# Side-chain changes in a minibinder against a PaaI family thioesterase

The target, a PaaI family thioesterase from Alphaproteobacteria: MTQIQTEPQANNSAAAAQNPAAGARVATTELIREVVKTSPFTEWTGCEVIRCEAGVAELQMPYRKDLTQHHGFIHGGVIGFLSDNVSAWAAASVVGDVVTADYSVKLLSPGIGEAFYARGEVVKANKRLVAVESRVYAINEGKRKLVAMGTATILPV

The starting binder, a 64-residue minibinder: NDSPFFSAAEAREIEANMYESSFREAAENGGTREELELIADLYRQAAPDDQEKADELMREFEQQ

Predicted structure:
Amino acid sequence: MTQIQTEPQANNSAAAAQNPAAGARVATTELIREVVKTSPFTEWTGCEVIRCEAGVAELQMPYRKDLTQHHGFIHGGVIGFLSDNVSAWAAASVVGDVVTADYSVKLLSPGIGEAFYARGEVVKANKRLVAVESRVYAINEGKRKLVAMGTATILPV
Amino acid sequence: NDSPFFSAAEAREIEANMYESSFREAAENGGTREELELIADLYRQAAPDDQEKADELMREFEQQ
Repeated sequence: MTQIQTEPQANNSAAAAQNPAAGARVATTELIREVVKTSPFTEWTGCEVIRCEAGVAELQMPYRKDLTQHHGFIHGGVIGFLSDNVSAWAAASVVGDVVTADYSVKLLSPGIGEAFYARGEVVKANKRLVAVESRVYAINEGKRKLVAMGTATILPV
Repeated sequence: NDSPFFSAAEAREIEANMYESSFREAAENGGTREELELIADLYRQAAPDDQEKADELMREFEQQ
């Protein structure tokens, strides 16, 4: 039996493993895909989880006009949302349930592409916080171009 | 101490490392000179006592 609820909230405490005898449970690709199904905004963006394990998270999001700012580029806030998501997911794959304390995104070039790929990677962790870096890429004709770089402070809960 | 934040110096070091690796990746994947200069400038801001690294990154790019 899966103990999804023993980690929830851990909503303000440490998460528990699927098996009660095992310990805290960390995020996996499959678990984050389930979380997205209950996250209306994330699901609305069309984000698909590619991978979430071992301090790394990856997603892809197709271009949609509904995601654009007034010049037809993906809105910078959406780029930031991708950065925040992969950062939190990457941290959760190491420490379990988390919340974002802050994130910062440097926009390098316009969000012009057929799709967008984001990768978050844990850089440093201790009992109280996890530092994550992220990158967002525009995909055109199978090639990725870096369009944003981010850092985040993520807190275990 | 269980502070929920890294020190300012640690945060800058994390950022600087990210900018260096992002520079190298962008240079290999079609980053424009202007984009690479932006990343190098972000590195200089994050690592004010290691300005030579950003110059080295730009020289390596320019030699390609």

The site lay mostly across the target's strands. It mixed nonpolar side chains (Val123, Leu129, Ala131, Leu146, Met149) with charged and polar ones (Lys106, Lys124, Glu133, Arg135, Tyr137, Lys145, Thr151), while loops supplied Leu108, Ser109 and Arg128. The binder met this surface with helices 1 and 2 and nearby loops.

All structures and binding effects here were computed, and none was tested experimentally. Each step was made on the running best and compared with it.

## Helix 1 and the loop after it

Step 1 was S22Y, which weakened predicted affinity for the target. The binder's Ser22, on helix 1, had hydrogen-bonded to the target's Arg135 and rested against Met149. The tyrosine variant could not be placed reliably, so its contacts were unknown, but the ring was plausibly too large for the space serine occupied.

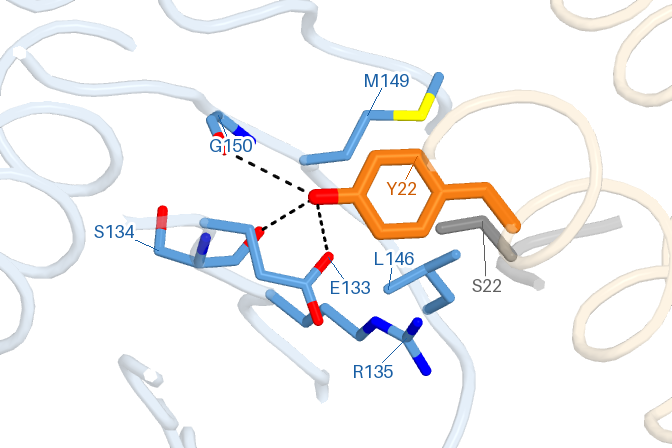
S22Y, with the old side chain in gray, the new one in orange, and target residues including Arg135 and Met149 in blue. Dashes in these pictures mark polar contacts in a single prediction; some don't hold up in repeat predictions, and the text doesn't count them.

Under the I14L and S22A variant of step 2, the modeled interaction was disfavored, and no dependable binding mode emerged. Alanine lacks the hydroxyl that Ser22 offered the target's Arg135, while leucine reshaped the helix 1 side chain that had touched the target's Val123. Either could have been responsible. The starting design remained the running best.

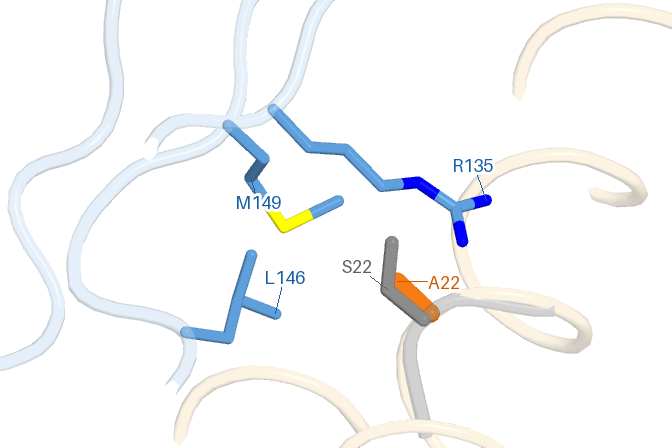
S22A beside the target's Arg135, Leu146 and Met149.

Let's talk about A11Q with A26L, step 3. The pair helped predicted binding and became the running best. On helix 1, Ala26 had only grazed the target's Leu146, whereas Leu26 packed against both Leu146 and Lys145. The binder's Gly30 also gained a backbone hydrogen bond to Lys145, although its Tyr19 and Glu35 lost packing on the target's Lys106 and Leu108, respectively. Position 11 made no persistent contact in either model, so leucine's longer nonpolar reach seemed the likelier cause, though this step did not separate the mutations.

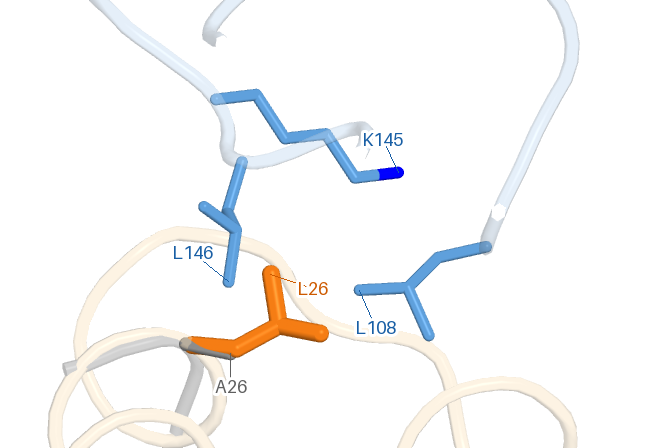
A26L with the target's Leu108, Lys145 and Leu146.

As for E25Q with T32A, step 4, the binder was predicted to bind far worse, and its placement became uncertain. Glu25 on helix 1 had both hydrogen-bonded to and packed against the target's Tyr137, while Thr32 in the loop had just brushed the target's Lys145. Glutamine keeps glutamate's shape without its charge and may have been a poorer partner for the tyrosine hydroxyl, but the loop mutation could also have mattered.

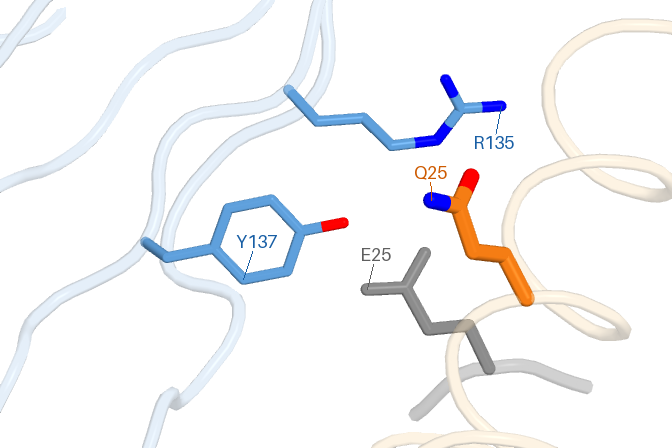
E25Q near the target's Arg135 and Tyr137.

Once the binder acquired L26K in step 5, the complex was expected to be less stable. Lys26 reached the target's Leu108 and hydrogen-bonded to the backbone of Leu146, and the binder's Glu35 regained its Leu108 contact. However, leucine's packing and the Gly30 hydrogen bond were gone, and the new positive charge sat close to the target's Lys145. Those costs apparently outweighed the gains, and Leu26 stayed.

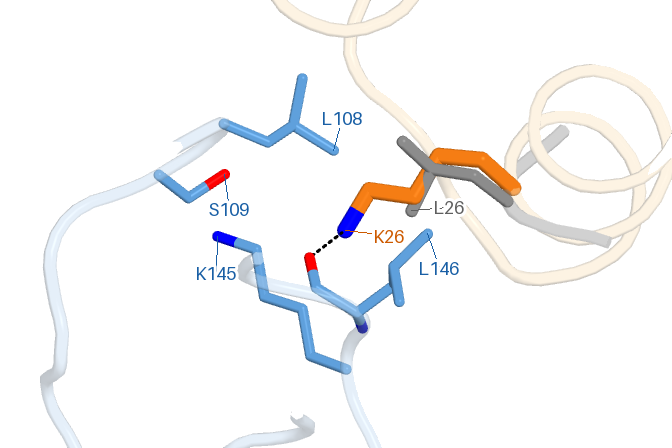
L26K among the target's Leu108, Lys145 and Leu146.

## Helix 2 and its neighbors

Step 6 combined T32D and E35M, which sharply weakened predicted affinity and left no trustworthy model of the complex. Glu35 on helix 2 had formed a salt bridge with the target's Lys145, something uncharged methionine cannot do. That loss was a reasonable suspect, although the aspartate in the preceding loop was never tried alone.

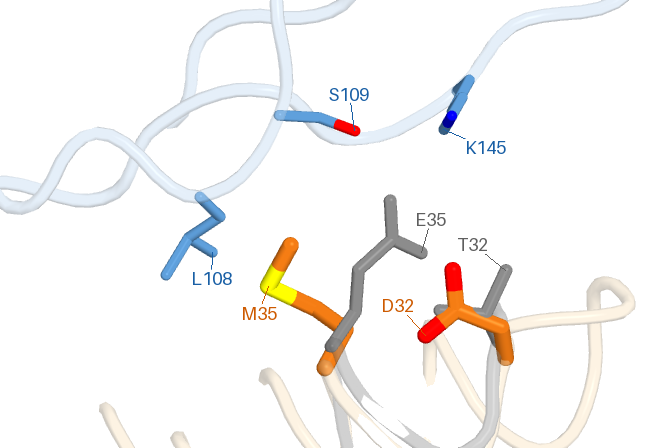
E35M and T32D with the target's Leu108, Ser109 and Lys145.

Under E25F and E35F, step 7, the computed interaction was strongly disfavored. The binder found no convincing position on the target. Phenylalanine could supply neither the hydrogen bond to the target's Tyr137 nor the salt bridge to Lys145, which suggested that nonpolar bulk was a poor substitute for at least one of these glutamates.

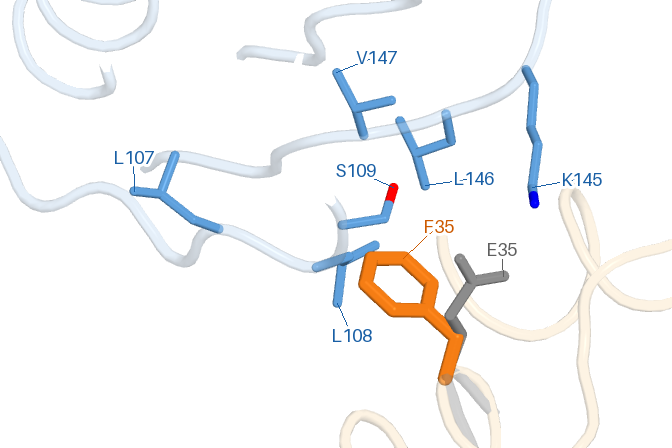
E35F, laid onto the earlier design's pose, near the target's Leu108, Ser109 and Lys145.

Next came I39F, step 8, which hurt predicted binding badly. Ile39 on helix 2 had nestled against the target's Leu108 and Met149. With no reliable pose for the variant, the reason could only be inferred: the site remained nonpolar, so the larger, rigid ring probably did not fit.

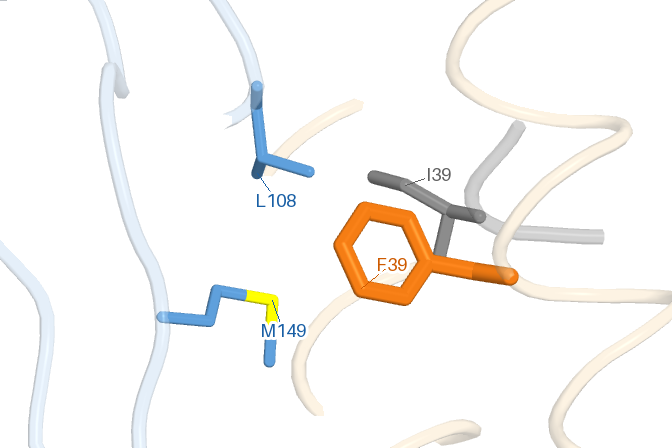
I39F facing the target's Leu108 and Met149.

## Helix 1 across the strands

As for M18L, step 9, the binder ended up binding better in the prediction, and the mutation was carried forward. Met18 had lain against the target's Glu133, Met149, Gly150 and Thr151, with a backbone hydrogen bond to Arg135. Leu18 packed on Glu133, Arg135 and Met149, without that bond. The contacts alone did not explain the gain, though leucine is less flexible and may have cost less to hold in place.

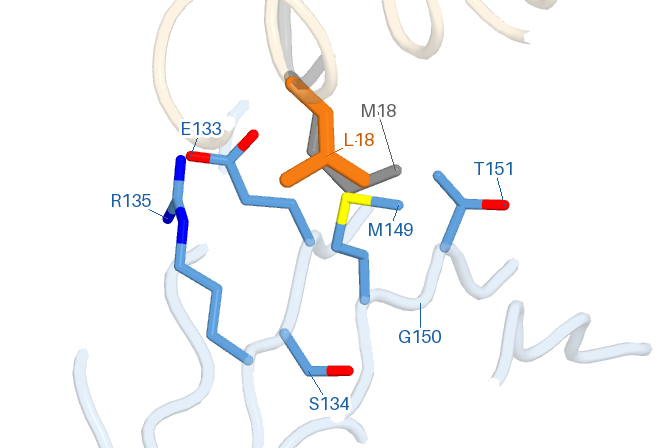
M18L over the target's Glu133, Arg135, Met149 and Thr151.

With E25A in step 10, the complex was predicted to be far less stable. Ala25 had no lasting contact with the target, so both the hydrogen bond and the packing with Tyr137 were lost. This single mutation showed that the binder's Glu25 mattered in its own right, as steps 4 and 7 had only suggested.

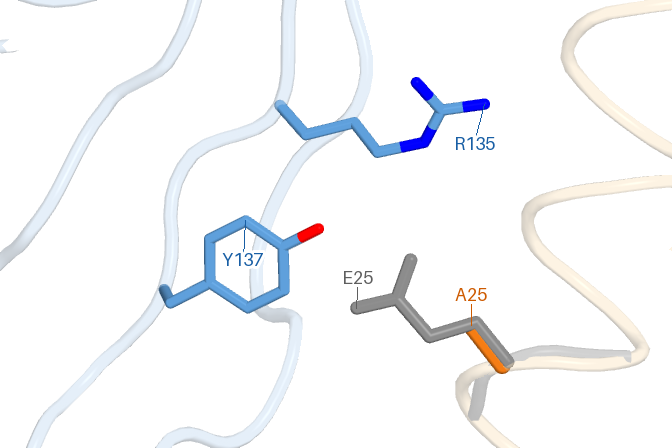
E25A opposite the target's Arg135 and Tyr137.

Step 11 was I14M, which improved predicted affinity and joined the running best. Ile14 had reached only the target's Val123. Met14 kept that contact and extended to Ala131 and Thr151. A long, unbranched side chain seemed able to follow this largely nonpolar patch farther than a branched one could.

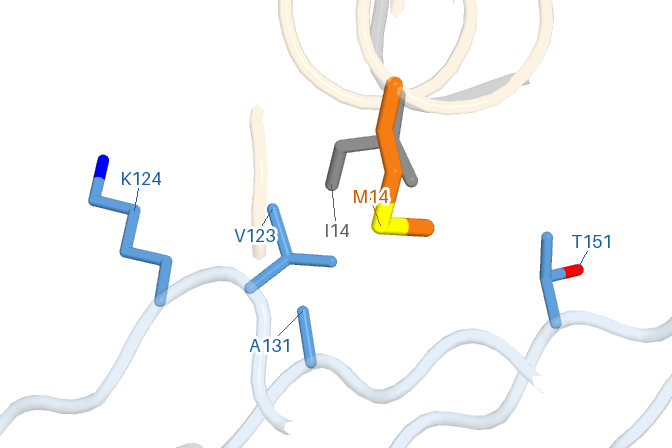
I14M with the target's Val123, Ala131 and Thr151.

## The loops and the helical face

Under G30E and G31E, step 12, the modeled interaction was heavily disfavored, with no well-defined arrangement of the two chains. In the loop between the helices, Gly30 had hydrogen-bonded through its backbone to the target's Lys145, which Gly31 had lightly touched. Acidic residues near a lysine might look attractive, but glycine permits backbone angles that glutamate adopts poorly, and the turn may have needed them.

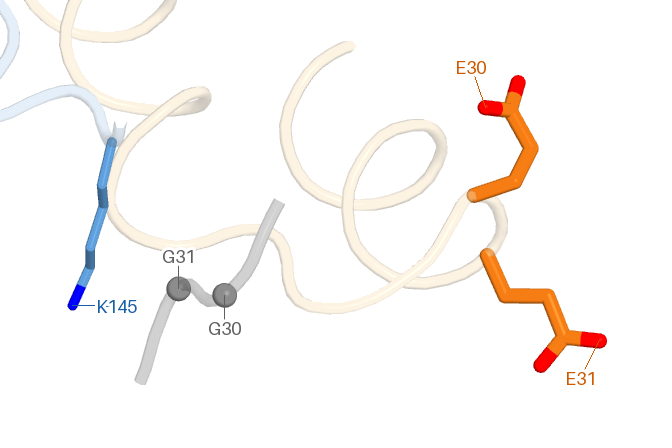
G30E and G31E, laid onto the earlier design's pose, beside the target's Lys145.

Let's turn to D2F with L18T, step 13. The pair did great harm to predicted binding. Thr18 hydrogen-bonded to the target's Glu133 and made a backbone hydrogen bond to Arg135, but lost leucine's packing. In the N-terminal loop, Asp2 had skimmed the target's Lys127 and Arg128. Phe2 held no steady contact, and the binder's Pro4 came off Arg128. Hydrogen bonds probably failed to repay the lost packing at position 18, though the loop may have shared the blame.

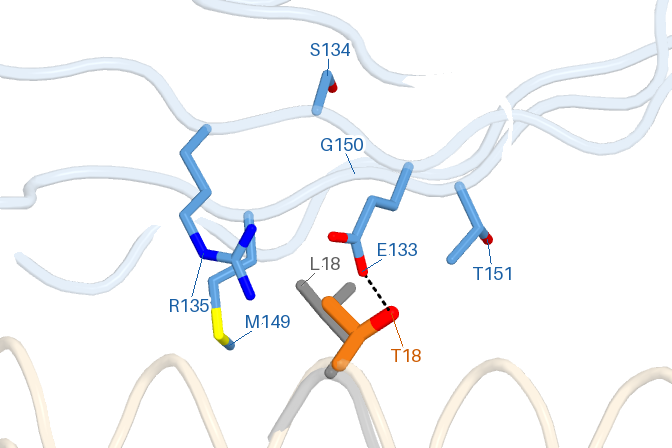
L18T near the target's Glu133, Arg135 and Met149.

As for E25F with I39F, step 14, the binder came out far worse in predicted binding and could not be positioned with confidence. The pair removed the glutamate that had bonded to the target's Tyr137 and put a ring where isoleucine had met Leu108 and Met149. The result agreed with the single mutations in steps 8 and 10.

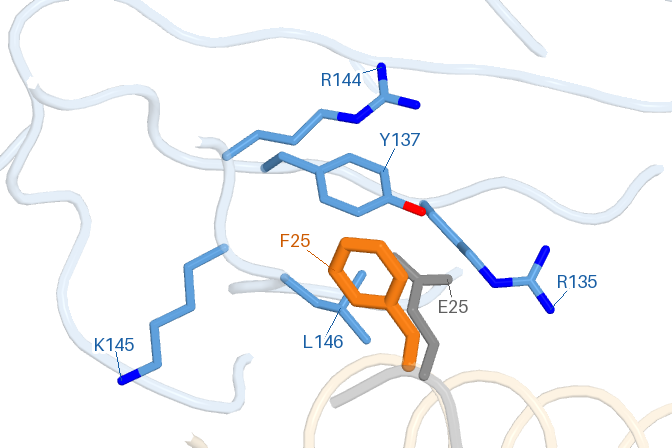
E25F, laid onto the earlier design's pose, with target residues including Arg135 and Tyr137.

When the binder acquired Y19Q and G31W in step 15, the complex was expected to be much less stable, and its geometry was unresolved. Tyr19 on helix 1 had packed against the target's Met149 and, in this running best, Lys106 again. Glutamine removed that aromatic surface, while tryptophan put great bulk into the loop near the target's Lys145. Either might have done the damage.

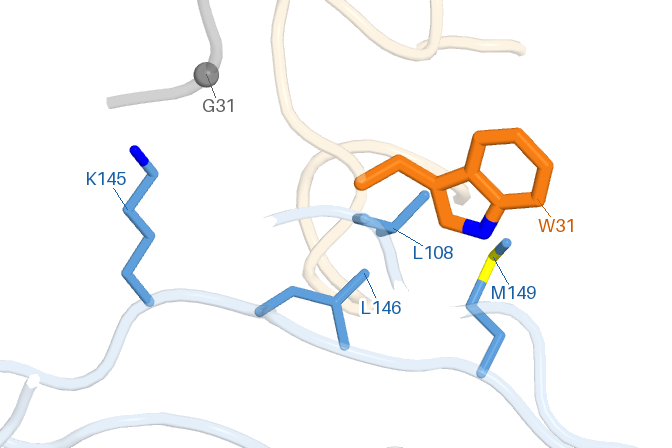
G31W, laid onto the earlier design's pose, near the target's Leu108, Lys145 and Leu146.

Step 16 paired D2T with I39L and weakened predicted affinity. Leu39 touched the target's Leu108 and Met149 just as isoleucine had, and Thr2 made no sustained contact. Elsewhere, the binder's Pro4 and Leu18 lost their packing on the target's Arg128 and Arg135, respectively. The binder may have been seated a little differently, but that could not be pinned on either mutation.

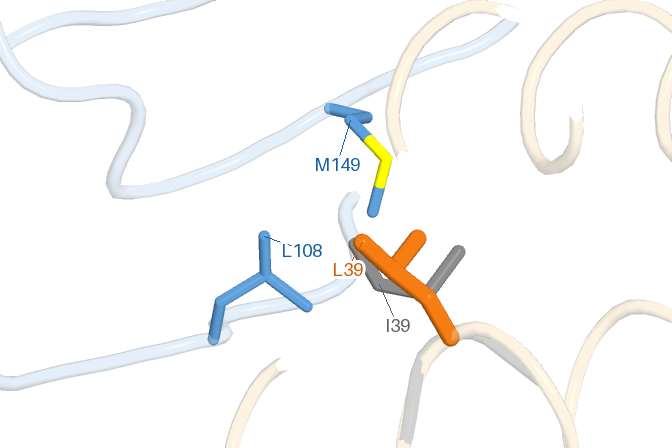
I39L against the target's Leu108 and Met149.

Under N1S and F6W, step 17, the computed interaction was favored, and both mutations in the N-terminal loop were kept. Asn1 had scarcely reached the target's Asn126, and Ser1 had no regular partner. Trp6 lay on the target's Lys124, Leu129 and Ala131, as Phe6 had. Its broader ring may have covered that patch more fully, but the contacts did not settle this, and neither mutation was tried alone.

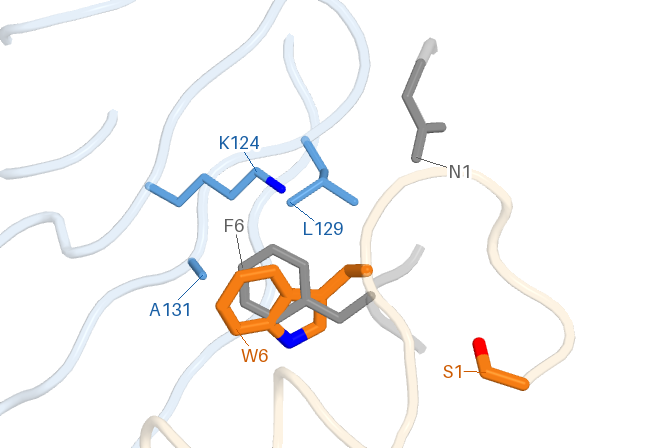
F6W and N1S with the target's Lys124, Leu129 and Ala131.

## The whole interface

The overall best design carried N1S, F6W, A11Q, I14M, M18L and A26L, and was predicted to bind far better than the start. In its confidently modeled interface, the binder's Gln11 also hydrogen-bonded to the target's Thr151, and Glu35 to the target's Ser109.

The final sequence: SDSPFWSAAEQREMEANLYESSFRELAENGGTREELELIADLYRQAAPDDQEKADELMREFEQQ

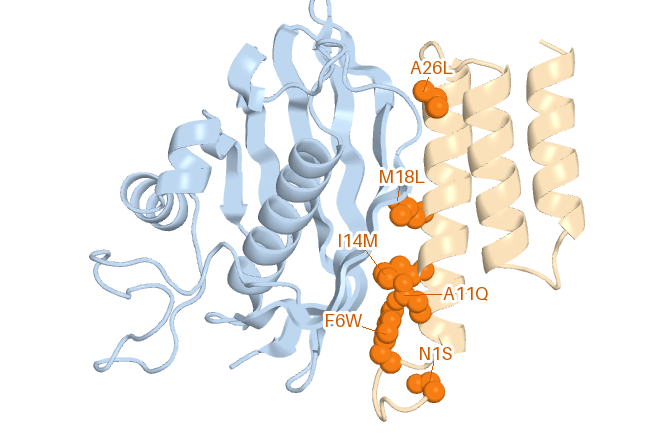
The final complex, with the target in pale blue, the binder in pale orange and the side chains that differ from the start as orange spheres.

Against this target, the predictions favored nonpolar binder side chains matched in shape to each patch. The clearest cases were methionine at 14, spanning the target's Val123, Ala131 and Thr151, and leucine at 18, beside Met149. Leucine at 26 suited the Lys145 region, isoleucine at 39 suited Leu108 and Met149, and a large aromatic at 6 probably suited the Leu129 patch.

Around this packing, the favored design kept glutamate at 25 for the target's Tyr137, a small serine at 22 for Arg135 and, on evidence from paired mutations only, glutamate at 35 and glycines at 30 and 31 near Lys145. The salt bridge from the binder's Glu10 to the target's Lys124 was also retained but never varied.

The predictions argued against aromatic rings at 22 or 39, a positive charge at 26 and removing the glutamate at 25. Less directly, they also disfavored a small polar residue at 18, a nonpolar one at 35 and bulk in the glycine loop.